# Shaping a helical minibinder against a Death-on-curing family protein

The target was a Death-on-curing family protein from Paucilactobacillus, or possibly one domain of it. Its site was a helical surface of hydrophobic side chains bordered by polar and charged ones.

Target sequence: MNNIIYLTADIVIAINHQIVEINGVPKQKASIKDSKALESLIALPKQTSFGQELYPSMSAKAAIIFIKIIKKHVFADANKRTAVISLLWFLRKNNYNLNVNQKQLADYTLLIAKTDDNQLNYNNIIRWIDERISKTV

Starting minibinder, 73 residues: MTKKEKKQLKEAIKAFDEAFKAAEKSNGEDGEKEFAKALKEFLAKIGNPELRKLLADIGEIIFENKRLLKELK

Predicted starting complex, target first:
Amino acid sequence: MNNIIYLTADIVIAINHQIVEINGVPKQKASIKDSKALESLIALPKQTSFGQELYPSMSAKAAIIFIKIIKKHVFADANKRTAVISLLWFLRKNNYNLNVNQKQLADYTLLIAKTDDNQLNYNNIIRWIDERISKTV
Amino acid sequence: MTKKEKKQLKEAIKAFDEAFKAAEKSNGEDGEKEFAKALKEFLAKIGNPELRKLLADIGEIIFENKRLLKELK
């Protein structure tokens, strides 16, 4: 049984900071708007109900954190970019590759960001990721 | 993070930004080589091995996905 390496708030903050410093538009700031929301969403991949994980697969865990970073707007800037790099970090640290080109991933990220929260289909997003990940050797 | 670790992170981010900008100026294989060299030299100066690994991992992912990140600006 493998131990899963999870994102922490410090890791996501470091990702946001590096993106804004390197890839930012002038006037963007690396600052957190809602630290309590960040701590809450970081805990989601490990959430259980009646002793069962709500997000048991790697793709489900990846999806929930990816979606929540995009939608909860916990940072002043670069929430979409932070979500994508966090997703890729999480998968890589757990020995998975995401088999998509950069354009495909950018387009999907924008689609999720533009979709109203009540219209998001989490199972479709989980499946999208699941169909595109593979373990590294 | 400790106050010392936060300071080291800020310094590392500045160095990473310098390496990334150098890589953009060179473009192609030369830019990737210059980025890899500059990043390796900087990370060798960081004493905290956990912080060094975290910054290296993040930096590699950012560099590998720079076109994606431009699309999301």

All structures and outcomes were computed rather than measured, with each change judged by its predicted interface.

At the start, binder helix 1 lay along target Ala14, His17, Gln18 and Ile22. Binder helix 3 crossed target Ile85, Leu88 and Trp89 and ended near target Arg81 and Ala106. Each variant introduced substitutions into the baseline, the best binder so far, and replaced it only by coming out ahead.

## Helix 1 and the far end of helix 3

Ile13Ser + Phe16Val + Lys73Gln came out ahead in the prediction. Binder position 13 kept target Gln18 and exchanged target His17 for Glu21, while Val16 reached target Ile22. Gln73 retained a hydrogen bond to the backbone of target Asn23 and removed a positive charge beside target Arg81. Smaller side chains may have let helix 1 settle, since binder Leu55 also gained a backbone hydrogen bond to target Gln18. All three substitutions entered the baseline.

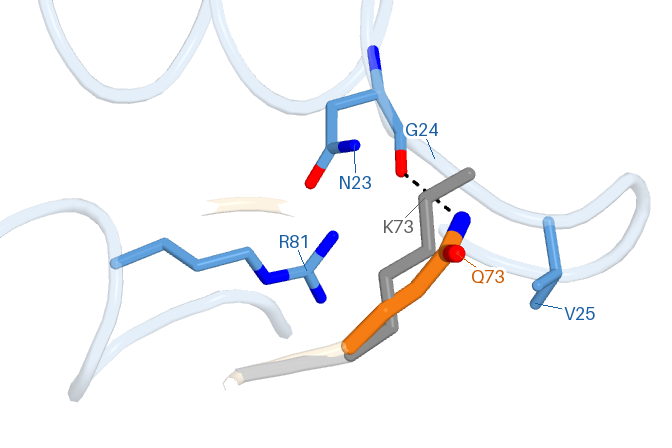
Lys73Gln, with the old side chain gray, the new one orange, and target Asn23, Val25 and Arg81 blue. These views use one predicted model apiece and draw its polar contacts as dashes; the text goes by what most predictions agree on, which may be fewer bonds.

Ile61Leu + Arg67Glu + Leu68Ala made no appreciable difference and was not kept. Leu61 met the same target residues as isoleucine had. Ala68 gave up target Val84, Leu105 and Ala106, but the binder gained contacts nearby, including Asn65 with target Leu88, which may have compensated.

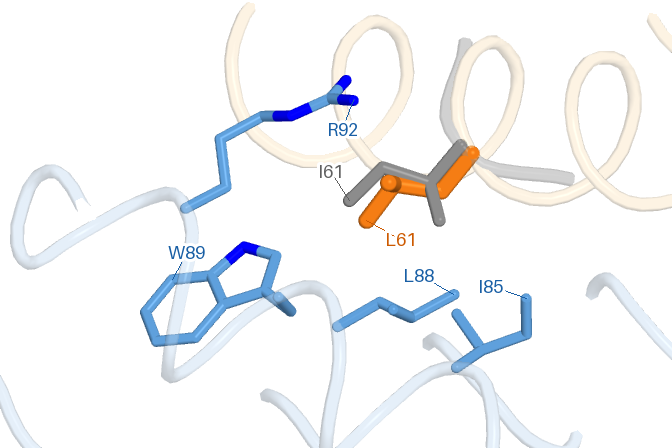
Ile61Leu among target Ile85, Leu88, Trp89 and Arg92.

Ile62Phe + Leu68Tyr was computed to be strongly unfavorable. Phe62 lost target Gln18 and Ile85 while reaching Asn23. Tyr68 lost target Val84 and Ala106, and the backbone hydrogen bonds from binder positions 67 and 68 to target Gln102 disappeared. One or both rings probably exceeded the available space.

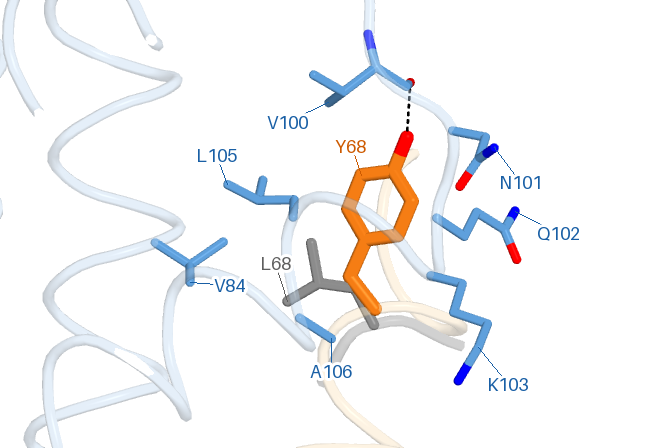
Leu68Tyr beside target Val84, Gln102, Leu105 and Ala106.

Ile62Ala + Lys70Leu + Leu72Lys fell far behind. Ile62 had spanned target Gln18, Ile19, Ile22 and Ile85, whereas alanine made no lasting contact. Lys72 left the largely nonpolar patch at target Val84, Ala106, Thr109 and Leu110, where a charge would be costly to bury. A new contact between binder Leu70 and target Ile22 apparently could not offset these losses.

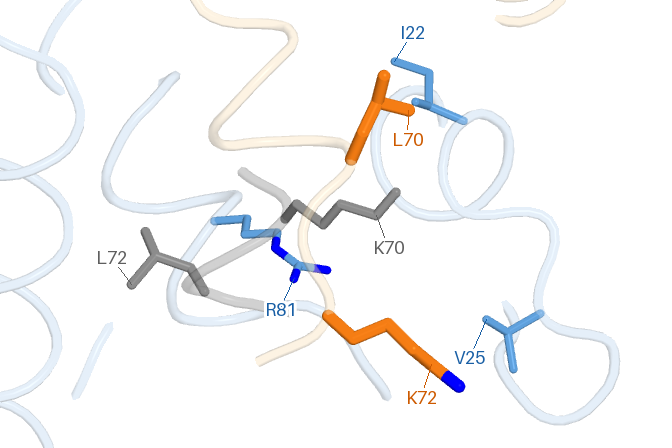
Leu72Lys and Lys70Leu near target Ile22, Val25 and Arg81, with the old binder laid onto the new pose.

## The hydrophobic face and its flanks

Ser13Ala + Leu54Ala + Ile61Leu came out level, leaving the baseline unchanged. Ala13 added target His17, while Ala54 lost target Trp89 and only grazed Ile11. Leu61 again preserved the contacts of isoleucine, suggesting that either branched side chain suited this spot.

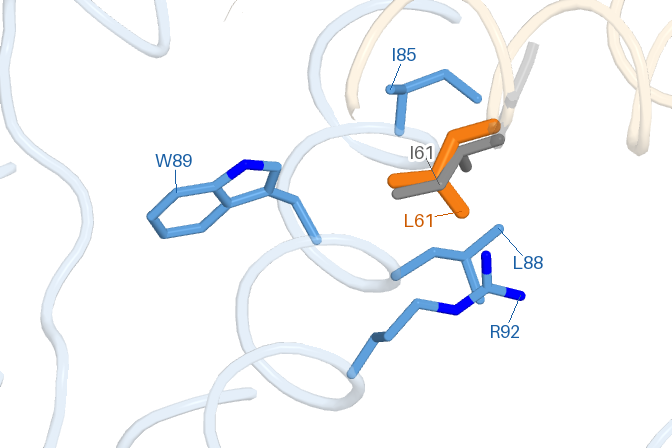
Ile61Leu facing target Ile85, Leu88, Trp89 and Arg92.

The prediction put Phe20Val + Leu68Phe behind. Val20 still touched target Ile22, and Phe68 kept the neighbors of leucine. However, binder positions 67 and 68 lost their backbone hydrogen bonds to target Gln102, as they had with tyrosine. A ring here may have displaced the backbone even while filling the surface.

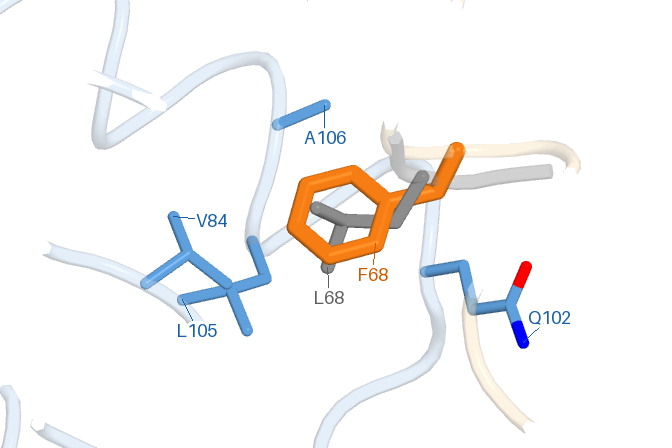
Leu68Phe against target Val84, Gln102, Leu105 and Ala106.

Asn65Ile + Leu68Phe + Leu69Lys was computed to be very unfavorable. The binder could not be placed reliably, so its new contacts were unknown. Binder Leu69 had rested against target Arg81 and Ile85, and a lysine there might have brought like charges together, compounding any crowding from Phe68.

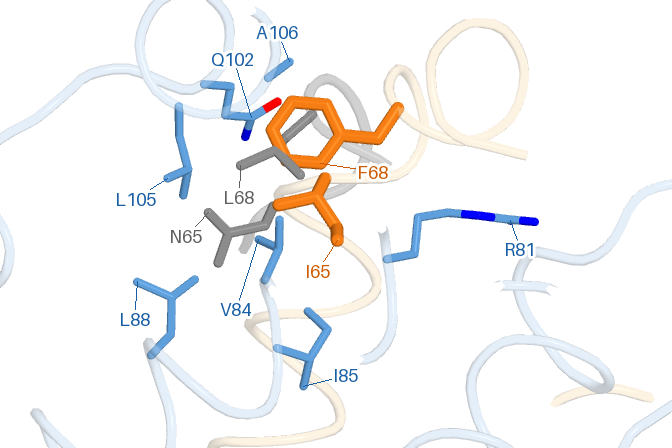
Leu68Phe and Asn65Ile with target Arg81, Ile85, Leu88 and Gln102.

## The charged rim and the middle of helix 3

Asp17Ala + Phe42Glu + Asp57Glu was favorable in the prediction and became the baseline. Ala17 stayed against target Glu21 and Ile22 without placing a negative charge beside that glutamate. The longer Glu57 kept the salt bridge to target Lys93 and added a hydrogen bond to target Trp89. Position 42, on binder helix 2, had no persistent target contact in either form. Relief of repulsion was a plausible contributor, although no substitution was tested alone.

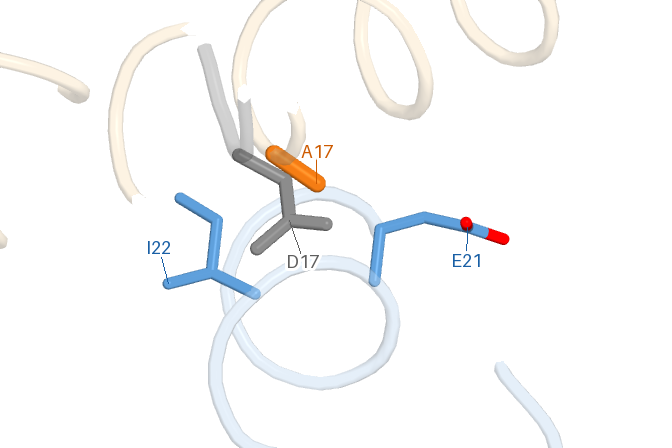
Asp17Ala next to target Glu21 and Ile22.

Met1Asn + Asn65Gln + Lys66Asn came out behind. At the binder's amino terminus, Asn1 lost both the packing and the backbone hydrogen bond that methionine had made with target Asp10. Gln65 sat more closely against target Ile85, Leu88 and Gln102, while position 66 stayed peripheral. The terminal loss may have outweighed the added packing, though binder Leu72 also slipped off target Val84.

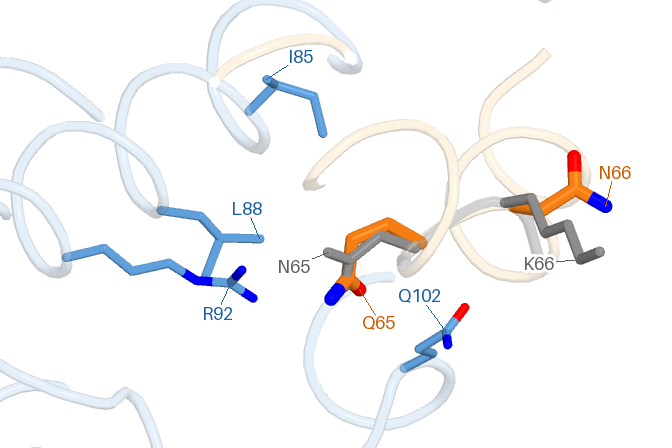
Asn65Gln and Lys66Asn near target Ile85, Leu88, Arg92 and Gln102.

Gly59Gln + Ile62Phe was computed to be unfavorable. Gln59 formed a hydrogen bond to target Gln18, and this time Phe62 kept the partners of isoleucine. Yet binder Ser13 lost its contact with target Gln18, and binder Leu55 lost its backbone hydrogen bond to it. The added bulk seemed to gain one interaction by disturbing others.

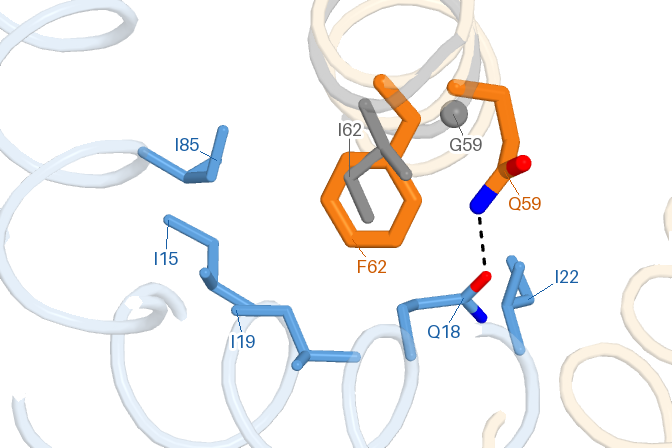
Ile62Phe and Gly59Gln with target Gln18, Ile19, Ile22 and Ile85.

Glu57Ile + Gly59Pro + Glu71Leu trailed the baseline. Ile57 lay against target Arg92 and Lys93 but could form neither the salt bridge nor the hydrogen bond of glutamate. Pro59 touched target Gln18, but proline lacks a backbone amide hydrogen and may have strained helix 3. Leu71 kept target Ala106 and added Lys103 without rescuing the variant.

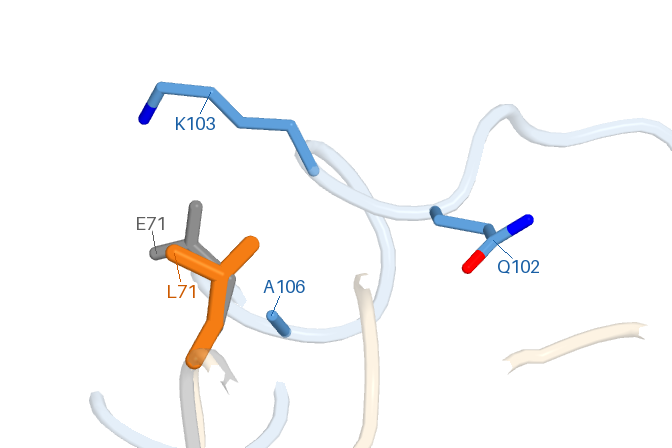
Glu71Leu beside target Gln102, Lys103 and Ala106.

Phe20Tyr + Ile61Leu + Asn65Gln was neutral in the prediction and was set aside. Tyr20 remained on target Ile22, and Leu61 held its hydrophobic partners while losing target Arg92. Gln65 again lay against target Ile85, Leu88 and Gln102, with no evident net benefit.

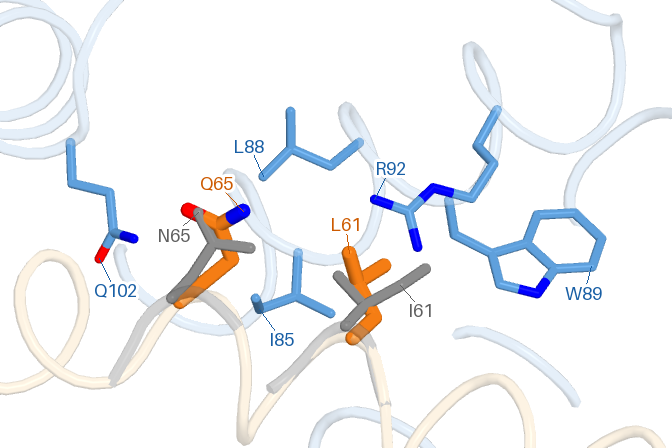
Ile61Leu and Asn65Gln along target Ile85, Leu88, Trp89 and Gln102.

## Along the target's first helix

Leu9Phe + Glu57Asp + Leu69Tyr roughly tied with the baseline, which stood. Phe9 kept target Ala14 and His17, and Tyr69 stayed by target Arg81 while trading Ile85 for Ile19. Asp57 retained the salt bridge to target Lys93 but lost the hydrogen bond to target Trp89, suggesting that this bond was dispensable.

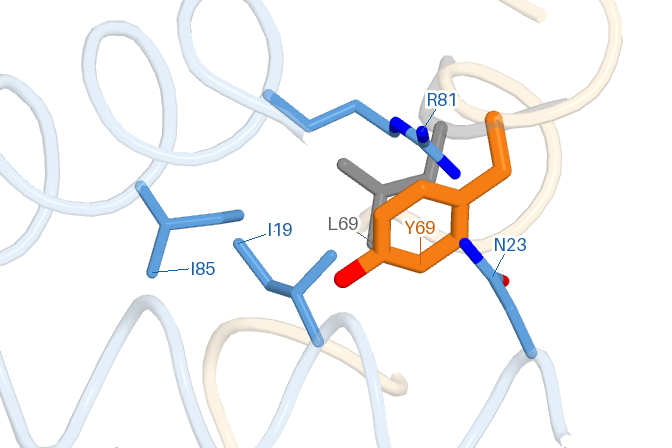
Leu69Tyr among target Ile19, Asn23, Arg81 and Ile85.

Met1Tyr + Phe20Tyr came out behind. Tyr1 still touched target Asp10 but lacked the backbone hydrogen bond, while Tyr20 kept target Ile22. Because Tyr20 had already appeared in a neutral variant, position 1 was the likelier cause.

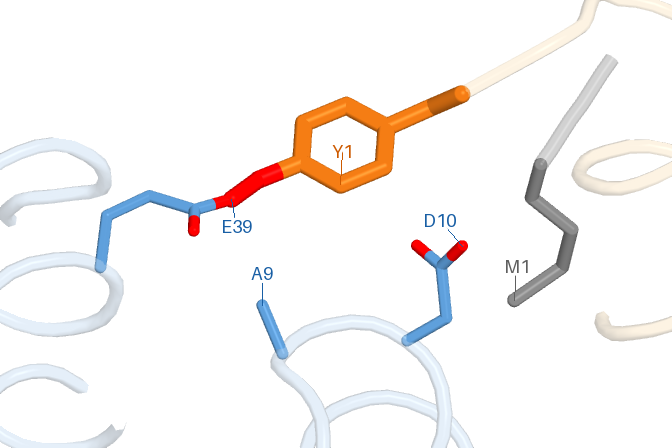
Met1Tyr near target Ala9, Asp10 and Glu39.

Phe20Tyr + Ile58Leu left the prediction about where it was and was not carried forward. Tyr20 again met target Ile22. Leu58 kept target Ala14 and Ile15 but exchanged Gln18 for Trp89. Binder Leu55 lost its backbone hydrogen bond to target Gln18, so that loss did not always signal a poorer design.

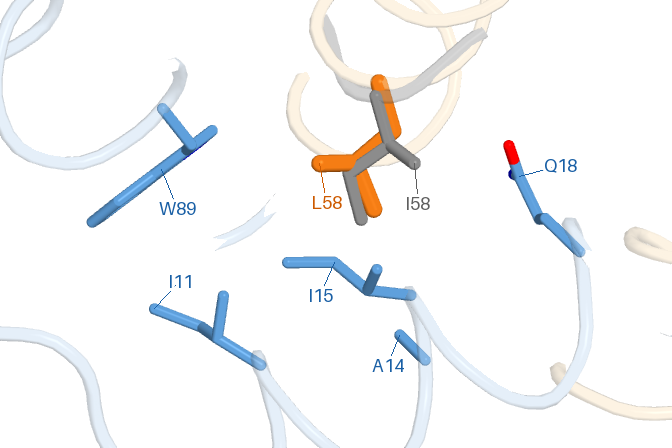
Ile58Leu with target Ala14, Ile15, Gln18 and Trp89.

## The patch around target Val84 and Ala106

Glu18Lys + Leu68Ala came out ahead, and both substitutions joined the baseline. Ala68 shed target Val84, Leu105 and Ala106 but preserved the backbone hydrogen bond to target Gln102. Binder Asn65 gained target Leu88, and binder Leu72 exchanged target Val84 for Lys80. Binder position 18 made no steady contact before or after, though its charge reversal could have acted at a distance. Ala68 had earlier been part of a neutral variant, so the contacts did not settle what caused the gain.

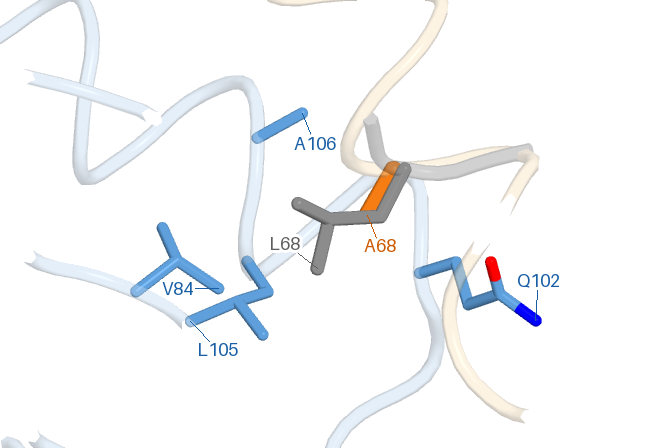
Leu68Ala opposite target Val84, Gln102, Leu105 and Ala106.

Ala17Ile + Ile58Phe + Leu72Ile was computed to be strongly unfavorable. Ile17 kept target Glu21 and Ile22, Phe58 left target Gln18 and reached Ile11 and Trp89, and Ile72 lost target Leu110. Binder Ser13, Val16 and Leu55 also lost interactions with target Gln18. Extra bulk may have shifted both helices, but the effect could not be assigned to one substitution.

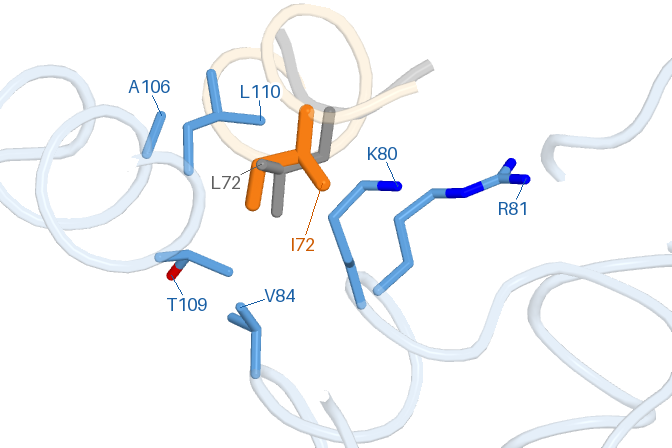
Leu72Ile beside target Lys80, Arg81, Ala106, Thr109 and Leu110.

## The whole interface

The best design combined Ile13Ser + Phe16Val + Asp17Ala + Glu18Lys + Phe42Glu + Asp57Glu + Leu68Ala + Lys73Gln. It came out far ahead of the start, with a confidently predicted interface.

Final sequence: MTKKEKKQLKEASKAVAKAFKAAEKSNGEDGEKEFAKALKEELAKIGNPELRKLLAEIGEIIFENKRALKELQ

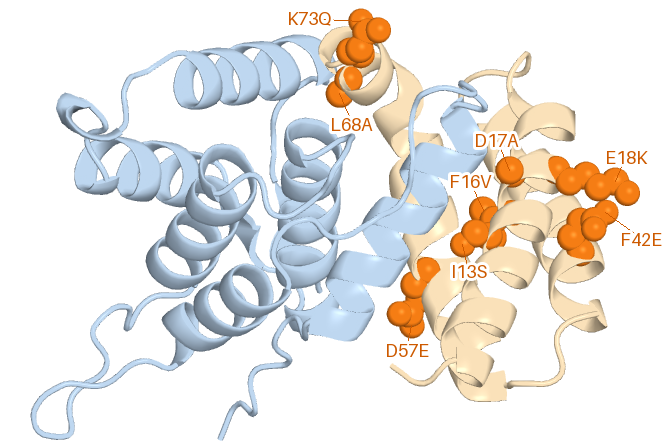
The final complex, with the target pale blue, the binder pale orange, and side chains that differ from the start as orange spheres.

The predictions favored an aliphatic face on binder helix 3: Ile58 against target Ala14 and Ile15, Ile61 over target Leu88 and Trp89, Ile62 between target Ile22 and Ile85, and Leu72 reaching target Leu110. Leucine appeared acceptable at binder positions 58 and 61. Around this core, they favored small, uncharged side chains at binder positions 13, 16 and 17, an acid at 57 for target Lys93, and Met1 beside target Asp10. At binder position 68, alanine or leucine preserved the backbone hydrogen bond to target Gln102.

Because substitutions came in groups, the cautions rested on patterns. The predictions disfavored variants with aromatic rings at binder positions 58, 62 or 68, with replacements of Gly59, or with lysine at 69 or 72, as well as those that shrank Ile62 or changed the branching of Leu72. Overall, they favored a snug hydrophobic core with compatible charges at its rim over added bulk.